User: How does a small helical protein grip exposed beta strands where greasy rings lie among polar side chains? The target is a bacterial CHRD domain-containing protein, and the minibinder has 82 residues.

Target: MAFKVHQIQSYNYSFDARVGGPGRLQLWGQGPTTIPVANVTFVEDTSPVPEPILSSDLNSATVSFKQGALPGLIDMLRNAHQVRVTINDQSPGFVFIHTEQESAGKENS

Starting binder: NIEEYDSGFARALMKLEPDNILSFFLEAVENNDDWIARQSFIAILILKERDGSKEIIEAEKRIRKKIFSEPELKEYIEDILN

Predicted structure:
Amino acid sequence: MAFKVHQIQSYNYSFDARVGGPGRLQLWGQGPTTIPVANVTFVEDTSPVPEPILSSDLNSATVSFKQGALPGLIDMLRNAHQVRVTINDQSPGFVFIHTEQESAGKENS
Amino acid sequence: NIEEYDSGFARALMKLEPDNILSFFLEAVENNDDWIARQSFIAILILKERDGSKEIIEAEKRIRKKIFSEPELKEYIEDILN
Repeated sequence: MAFKVHQIQSYNYSFDARVGGPGRLQLWGQGPTTIPVANVTFVEDTSPVPEPILSSDLNSATVSFKQGALPGLIDMLRNAHQVRVTINDQSPGFVFIHTEQESAGKENS
Repeated sequence: NIEEYDSGFARALMKLEPDNILSFFLEAVENNDDWIARQSFIAILILKERDGSKEIIEAEKRIRKKIFSEPELKEYIEDILN
């Protein structure tokens, strides 16, 4: 299996009061599960971004972004028609949180 | 101009070896994911314009062959088939 695409149905965002900082974002797929599709962590904008950690079945990943990406991620989750997570284990592996490109025009008549 | 179709997803795919981009495309087609198939083709077309290596040209040929065999996909990506 080279990759899987997951439709995101819900998310939660939380802060650890003891630590401060940007917090933790979890993205959840369809159905009742005990594991999010993506555990999203944030690093300081000046820090290197760690490599993602992928489950062997590509159903879950831990992925880091620079802290500056957080507002854009939340905006996408609140406002986009649909949000998907693509988990790729081919070298170099990646986790991509994305929409689909939608037609900007009106439907054909 | 294919560079106008550059996306964050296509850019991620461009980091893969051409054979892996081809594999991404083929799996997307098998899963009926026309959008990812389209992004995979765009990634190859941008790489071809920039580098034109034998591996990229071969991946492009195989992608075009598969698109021709898939009528719905062909229609979806007709604007970039030239």

Reply: It has to cover the rings without depriving polar groups of hydrogen-bond partners. All structures and binding effects here are computed predictions, not laboratory measurements.

User: Binder I36, in helix 3, rests against target F3 and V5. Is I36H a gain or a loss?

Reply: A large predicted loss, and the mutant has no reliable placement. Polar histidine may be a poor substitute against that greasy patch in this background.

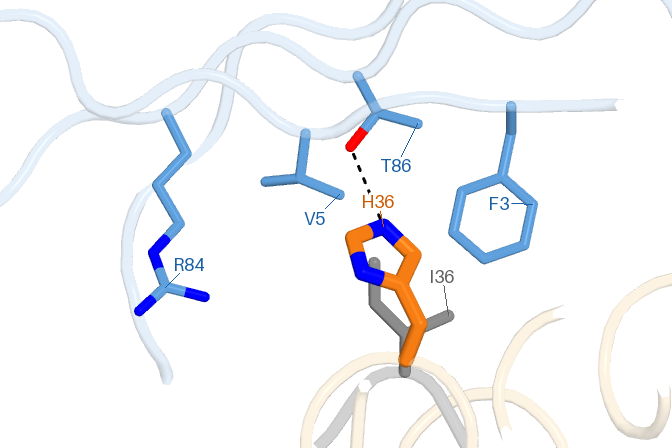
I36H near target F3, V5, R84 and T86, with the old side chain gray, the new orange and target residues blue. Throughout, dashed lines are the polar contacts of just the one model drawn; some don't hold up in repeat predictions, and the text doesn't count them.

User: Binder F24, in helix 2, contacts target F3, T86, N88 and F94. Is F24L predicted to bind less well than the reference?

Reply: Yes, it is predicted to bind far less well, with no dependable docking. Leucine probably cannot replace the ring's broad face.

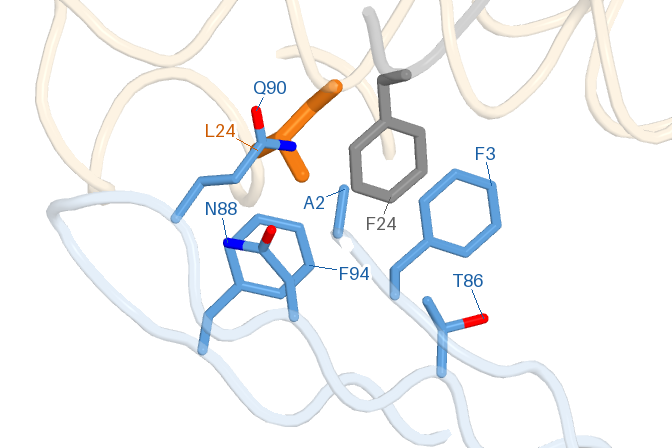
F24L overlaid on the reference pose, near target F3, N88 and F94.

User: How does F24Y, at that same spot, affect the predicted favourability of binding?

Reply: Predicted favourability drops sharply, and the placement is uncertain. The added hydroxyl may lack room or a partner.

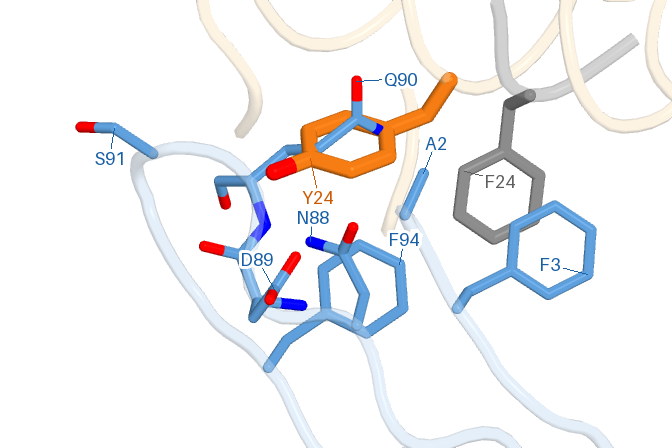
F24Y overlaid on the reference pose, near target F3, N88 and F94.

User: Binder F9, in helix 1, lies against target T86, F96 and H98. Rate F9E as positive, negative or null for modelled affinity.

Reply: Strongly negative, by prediction. No convincing complex forms, plausibly because a charge replaces a ring that covers aromatic surface.

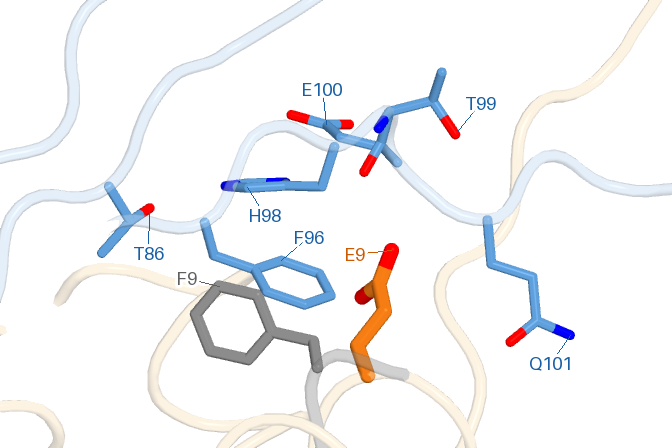
F9E overlaid on the reference pose, near target T86, F96 and H98.

User: Binder K15, in helix 1, touches target P92, while binder loop residue D33 forms a salt bridge with target R84 near the like-charged E100. Does K15Y+D33N sacrifice computed strength?

Reply: Yes, much predicted strength goes, and the arrangement is unresolved. Losing the salt bridge or adding a bulky ring could be responsible.

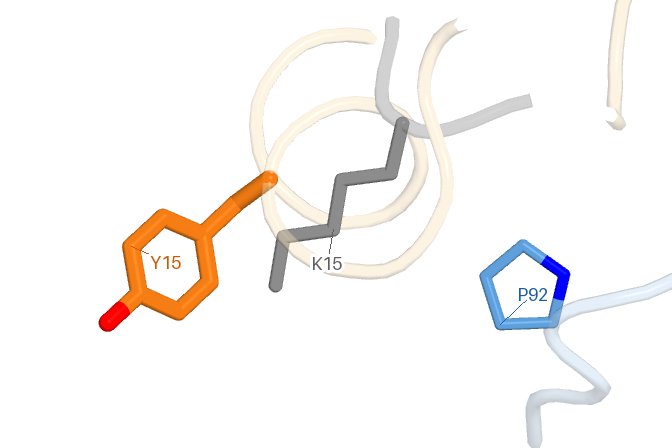
K15Y overlaid on the reference pose, near target P92.

User: Back at binder F24, beside target F3 and F94, is F24W a gain or a loss?

Reply: A predicted loss, milder than with leucine or tyrosine, though again without a trustworthy placement. The site seems to prefer phenylalanine's particular shape.

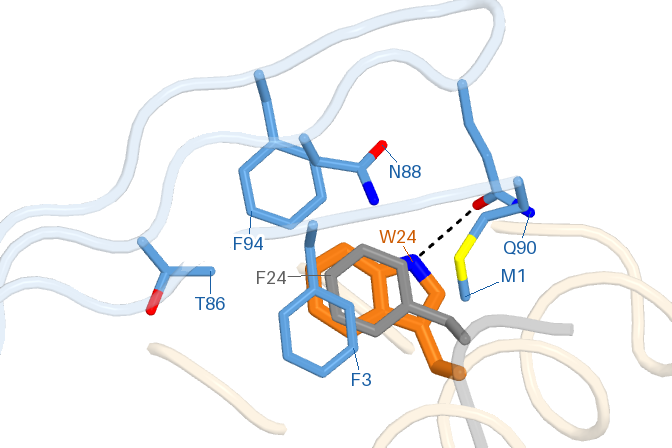
F24W near target F3, T86, N88 and F94.

User: Binder E27, in helix 2, leans on target F3. Is E27Q expected to bind less well than the reference?

Reply: No, better binding is expected, and this mutant becomes the reference. Q27 keeps the contact and hydrogen-bonds to the backbone of target F3, perhaps because an amide can donate where a carboxylate cannot. Binder D33 also no longer sits close to target E100 here.

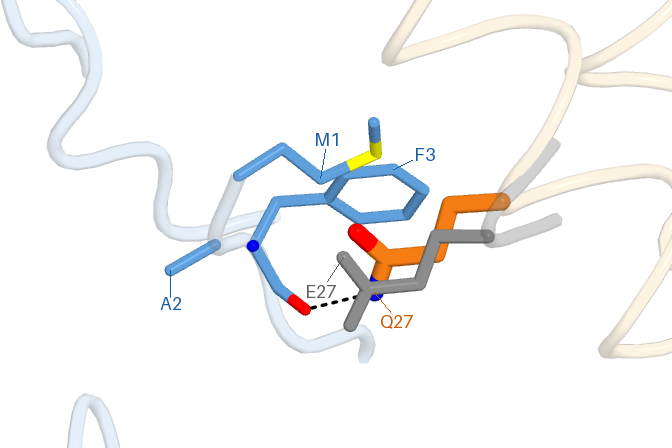
E27Q near target M1, A2 and F3.

User: Binder loop residue L16 meets target Q90 and F94. What does L16M do to favourability?

Reply: It is about unchanged in the prediction, so L16 stays. Methionine keeps target Q90 and trades F94 for P92, apparently an even exchange.

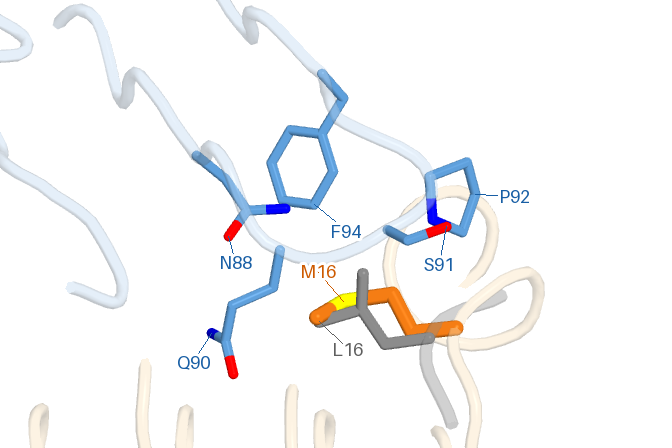
L16M near target Q90, P92 and F94.

User: Binder N31, in helix 2, has no lasting target contact. How do you rate N31E for predicted affinity?

Reply: Positive, as modelled, and it joins the reference. E31 only grazes target M1 and F3, too little to explain the gain.

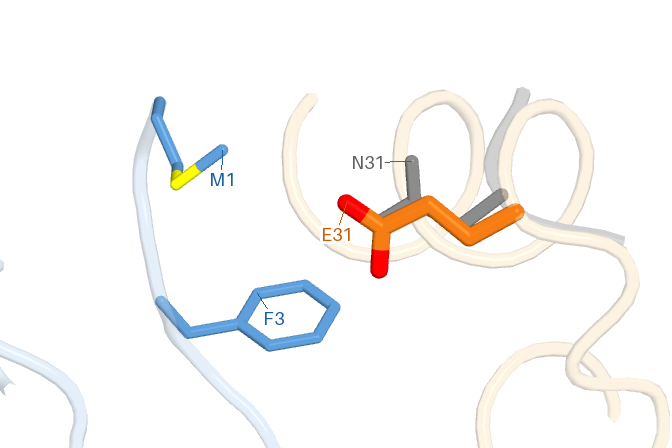
N31E near target M1 and F3.

User: In this reference, binder D33 pairs with target R84 and is again near E100, while binder I36 touches target F3. Does D33Y+I36H sacrifice modelled strength?

Reply: No, predicted strength improves, and both swaps are kept. Y33 covers target F3 and V5, while H36 meets V5 and hydrogen-bonds to T86. Since I36H alone fares badly in the starting design, tyrosine may take over the greasy patch and free histidine for a polar role. Neither swap is isolated in this background, however.

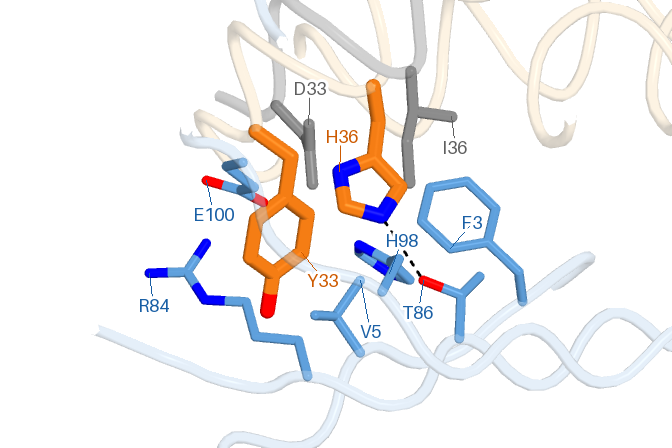
D33Y+I36H near target F3, V5, R84 and T86.

User: Binder L13, in helix 1, touches target F94, and binder Y33 covers target F3 and V5. Is L13V+Y33L a gain or a loss?

Reply: A large computed loss. Neither new residue holds a contact, and the binder shifts. Its N20 and Q27 lose hydrogen bonds to target Q90 and A2, and its F24 leaves target F94. The smaller side chains may fall short, though the blame cannot be divided.

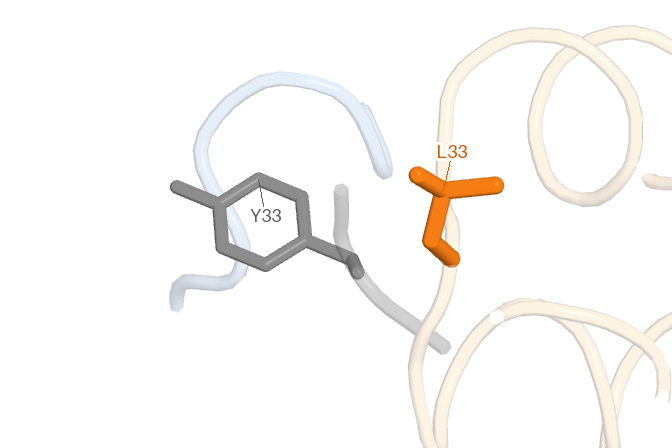
Y33L with the old binder overlaid on the new pose and no target residue close enough to draw.

User: Binder D51, in helix 3, makes no persistent target contact. Is D51K expected to weaken binding?

Reply: No, stronger binding is expected, and the reference takes K51. It makes no persistent contact either, so the interface offers no explanation.

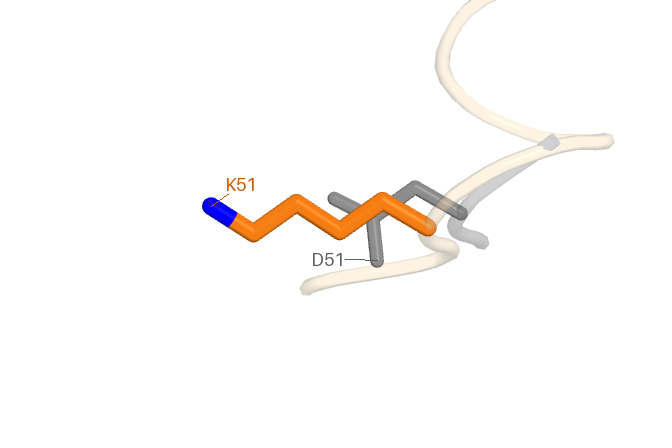
D51K, with no target residue close enough to draw.

User: Binder F24 now touches target F3, N88 and F94. How does F24L affect favourability here?

Reply: It again falls steeply in the prediction, leaving no credible docking. The accumulated swaps apparently do not make the ring dispensable.

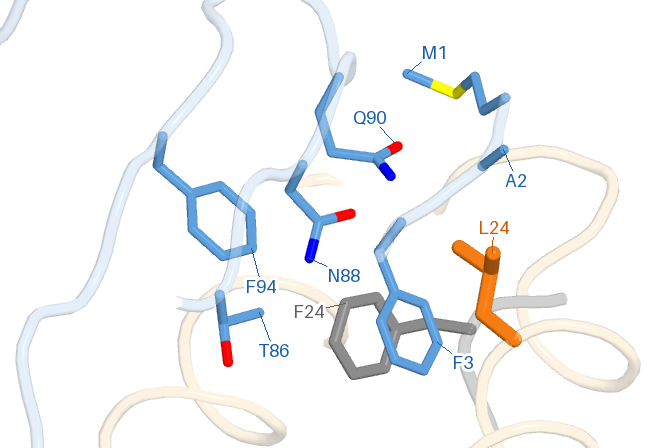
F24L near target F3, T86, N88 and F94.

User: Binder E31 just brushes target M1. Is E31D positive, negative or null for predicted affinity?

Reply: Strongly negative, as computed, with no settled placement. So faint a contact does not explain this, and length alone cannot, since earlier designs dock with the similarly short asparagine.

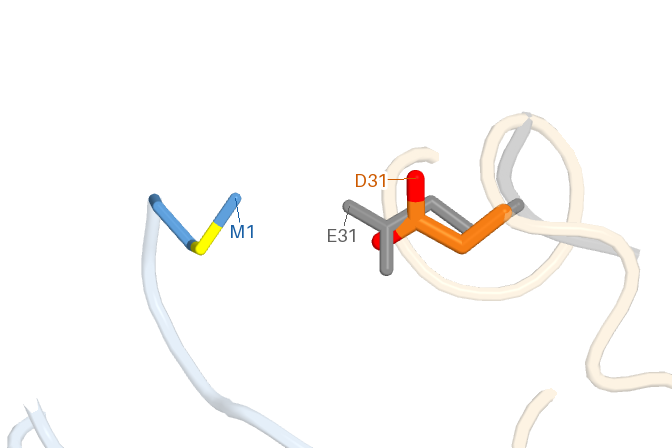
E31D overlaid on the reference pose, near target M1.

User: Binder L16 now touches target Q90, while binder F25, in helix 2, has no stable target contact. Does L16M+F25V cost computed strength?

Reply: Yes, predicted strength falls. M16 reaches target Q90 and P92, but binder N20 loses its backbone hydrogen bond to Q90. Because L16M alone is neutral in an earlier reference, suspicion falls on F25V, which might disturb the binder's own packing.

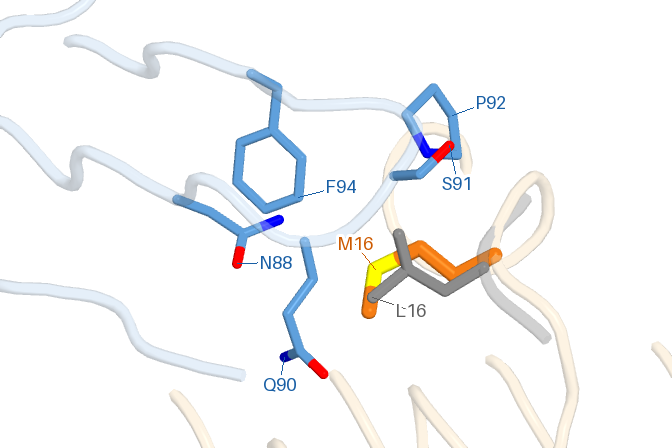
L16M near target Q90, P92 and F94.

User: Binder F9 now spans target T86, F94, F96 and H98. Is F9I a gain or a loss?

Reply: A large predicted loss. I9 retains only target H98, and binder Q27 loses its hydrogen bond to the backbone of target A2. Together with F9E, this suggests that the ring's breadth matters, beyond mere greasiness.

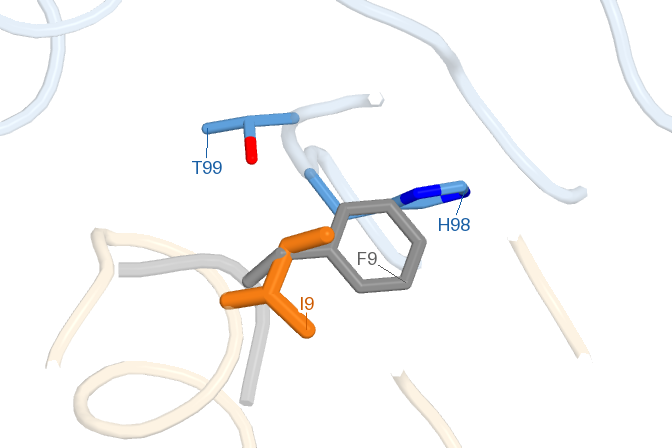
F9I near target H98 and T99, with the old binder overlaid on the new pose.

User: Which design comes out best overall?

Reply: The one carrying E27Q+N31E+D33Y+I36H+D51K. It is predicted to bind far better than the start, with a confidently modelled interface.

Final binder: NIEEYDSGFARALMKLEPDNILSFFLQAVEENYDWHARQSFIAILILKERKGSKEIIEAEKRIRKKIFSEPELKEYIEDILN

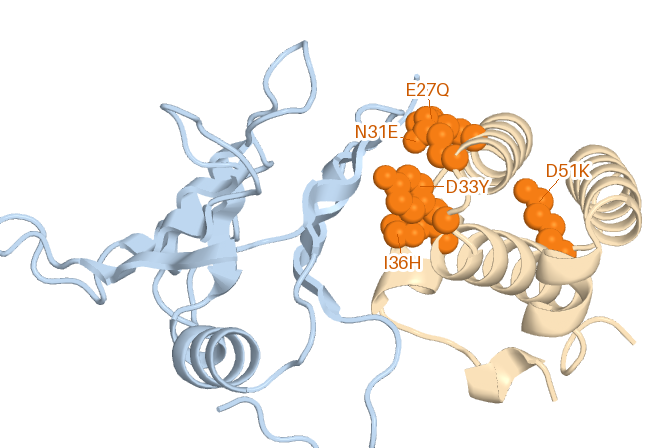
The final complex, with the target pale blue, the binder pale orange and side chains that differ from the start as orange spheres.

User: What does this target want from a binder?

Reply: The predictions favor phenylalanine at binder positions 9 and 24, covering the strand surface around target F3, F94, F96 and H98. Binder A12, L13 and W35 extend that packing. They also favor hydrogen bonds around this core: binder Q27 to the backbone of target A2 and F3, binder N20 to target Q90, and binder H36 to target T86, accompanied by binder Y33 over target F3 and V5. Binder E31 and K51 are preferred for reasons the contacts leave open.

The predictions argue against replacing either central phenylalanine, even with another aromatic at 24. They also disfavor aspartate at 31, shrinking 13 and 33 together, and putting H36 alone into the starting design.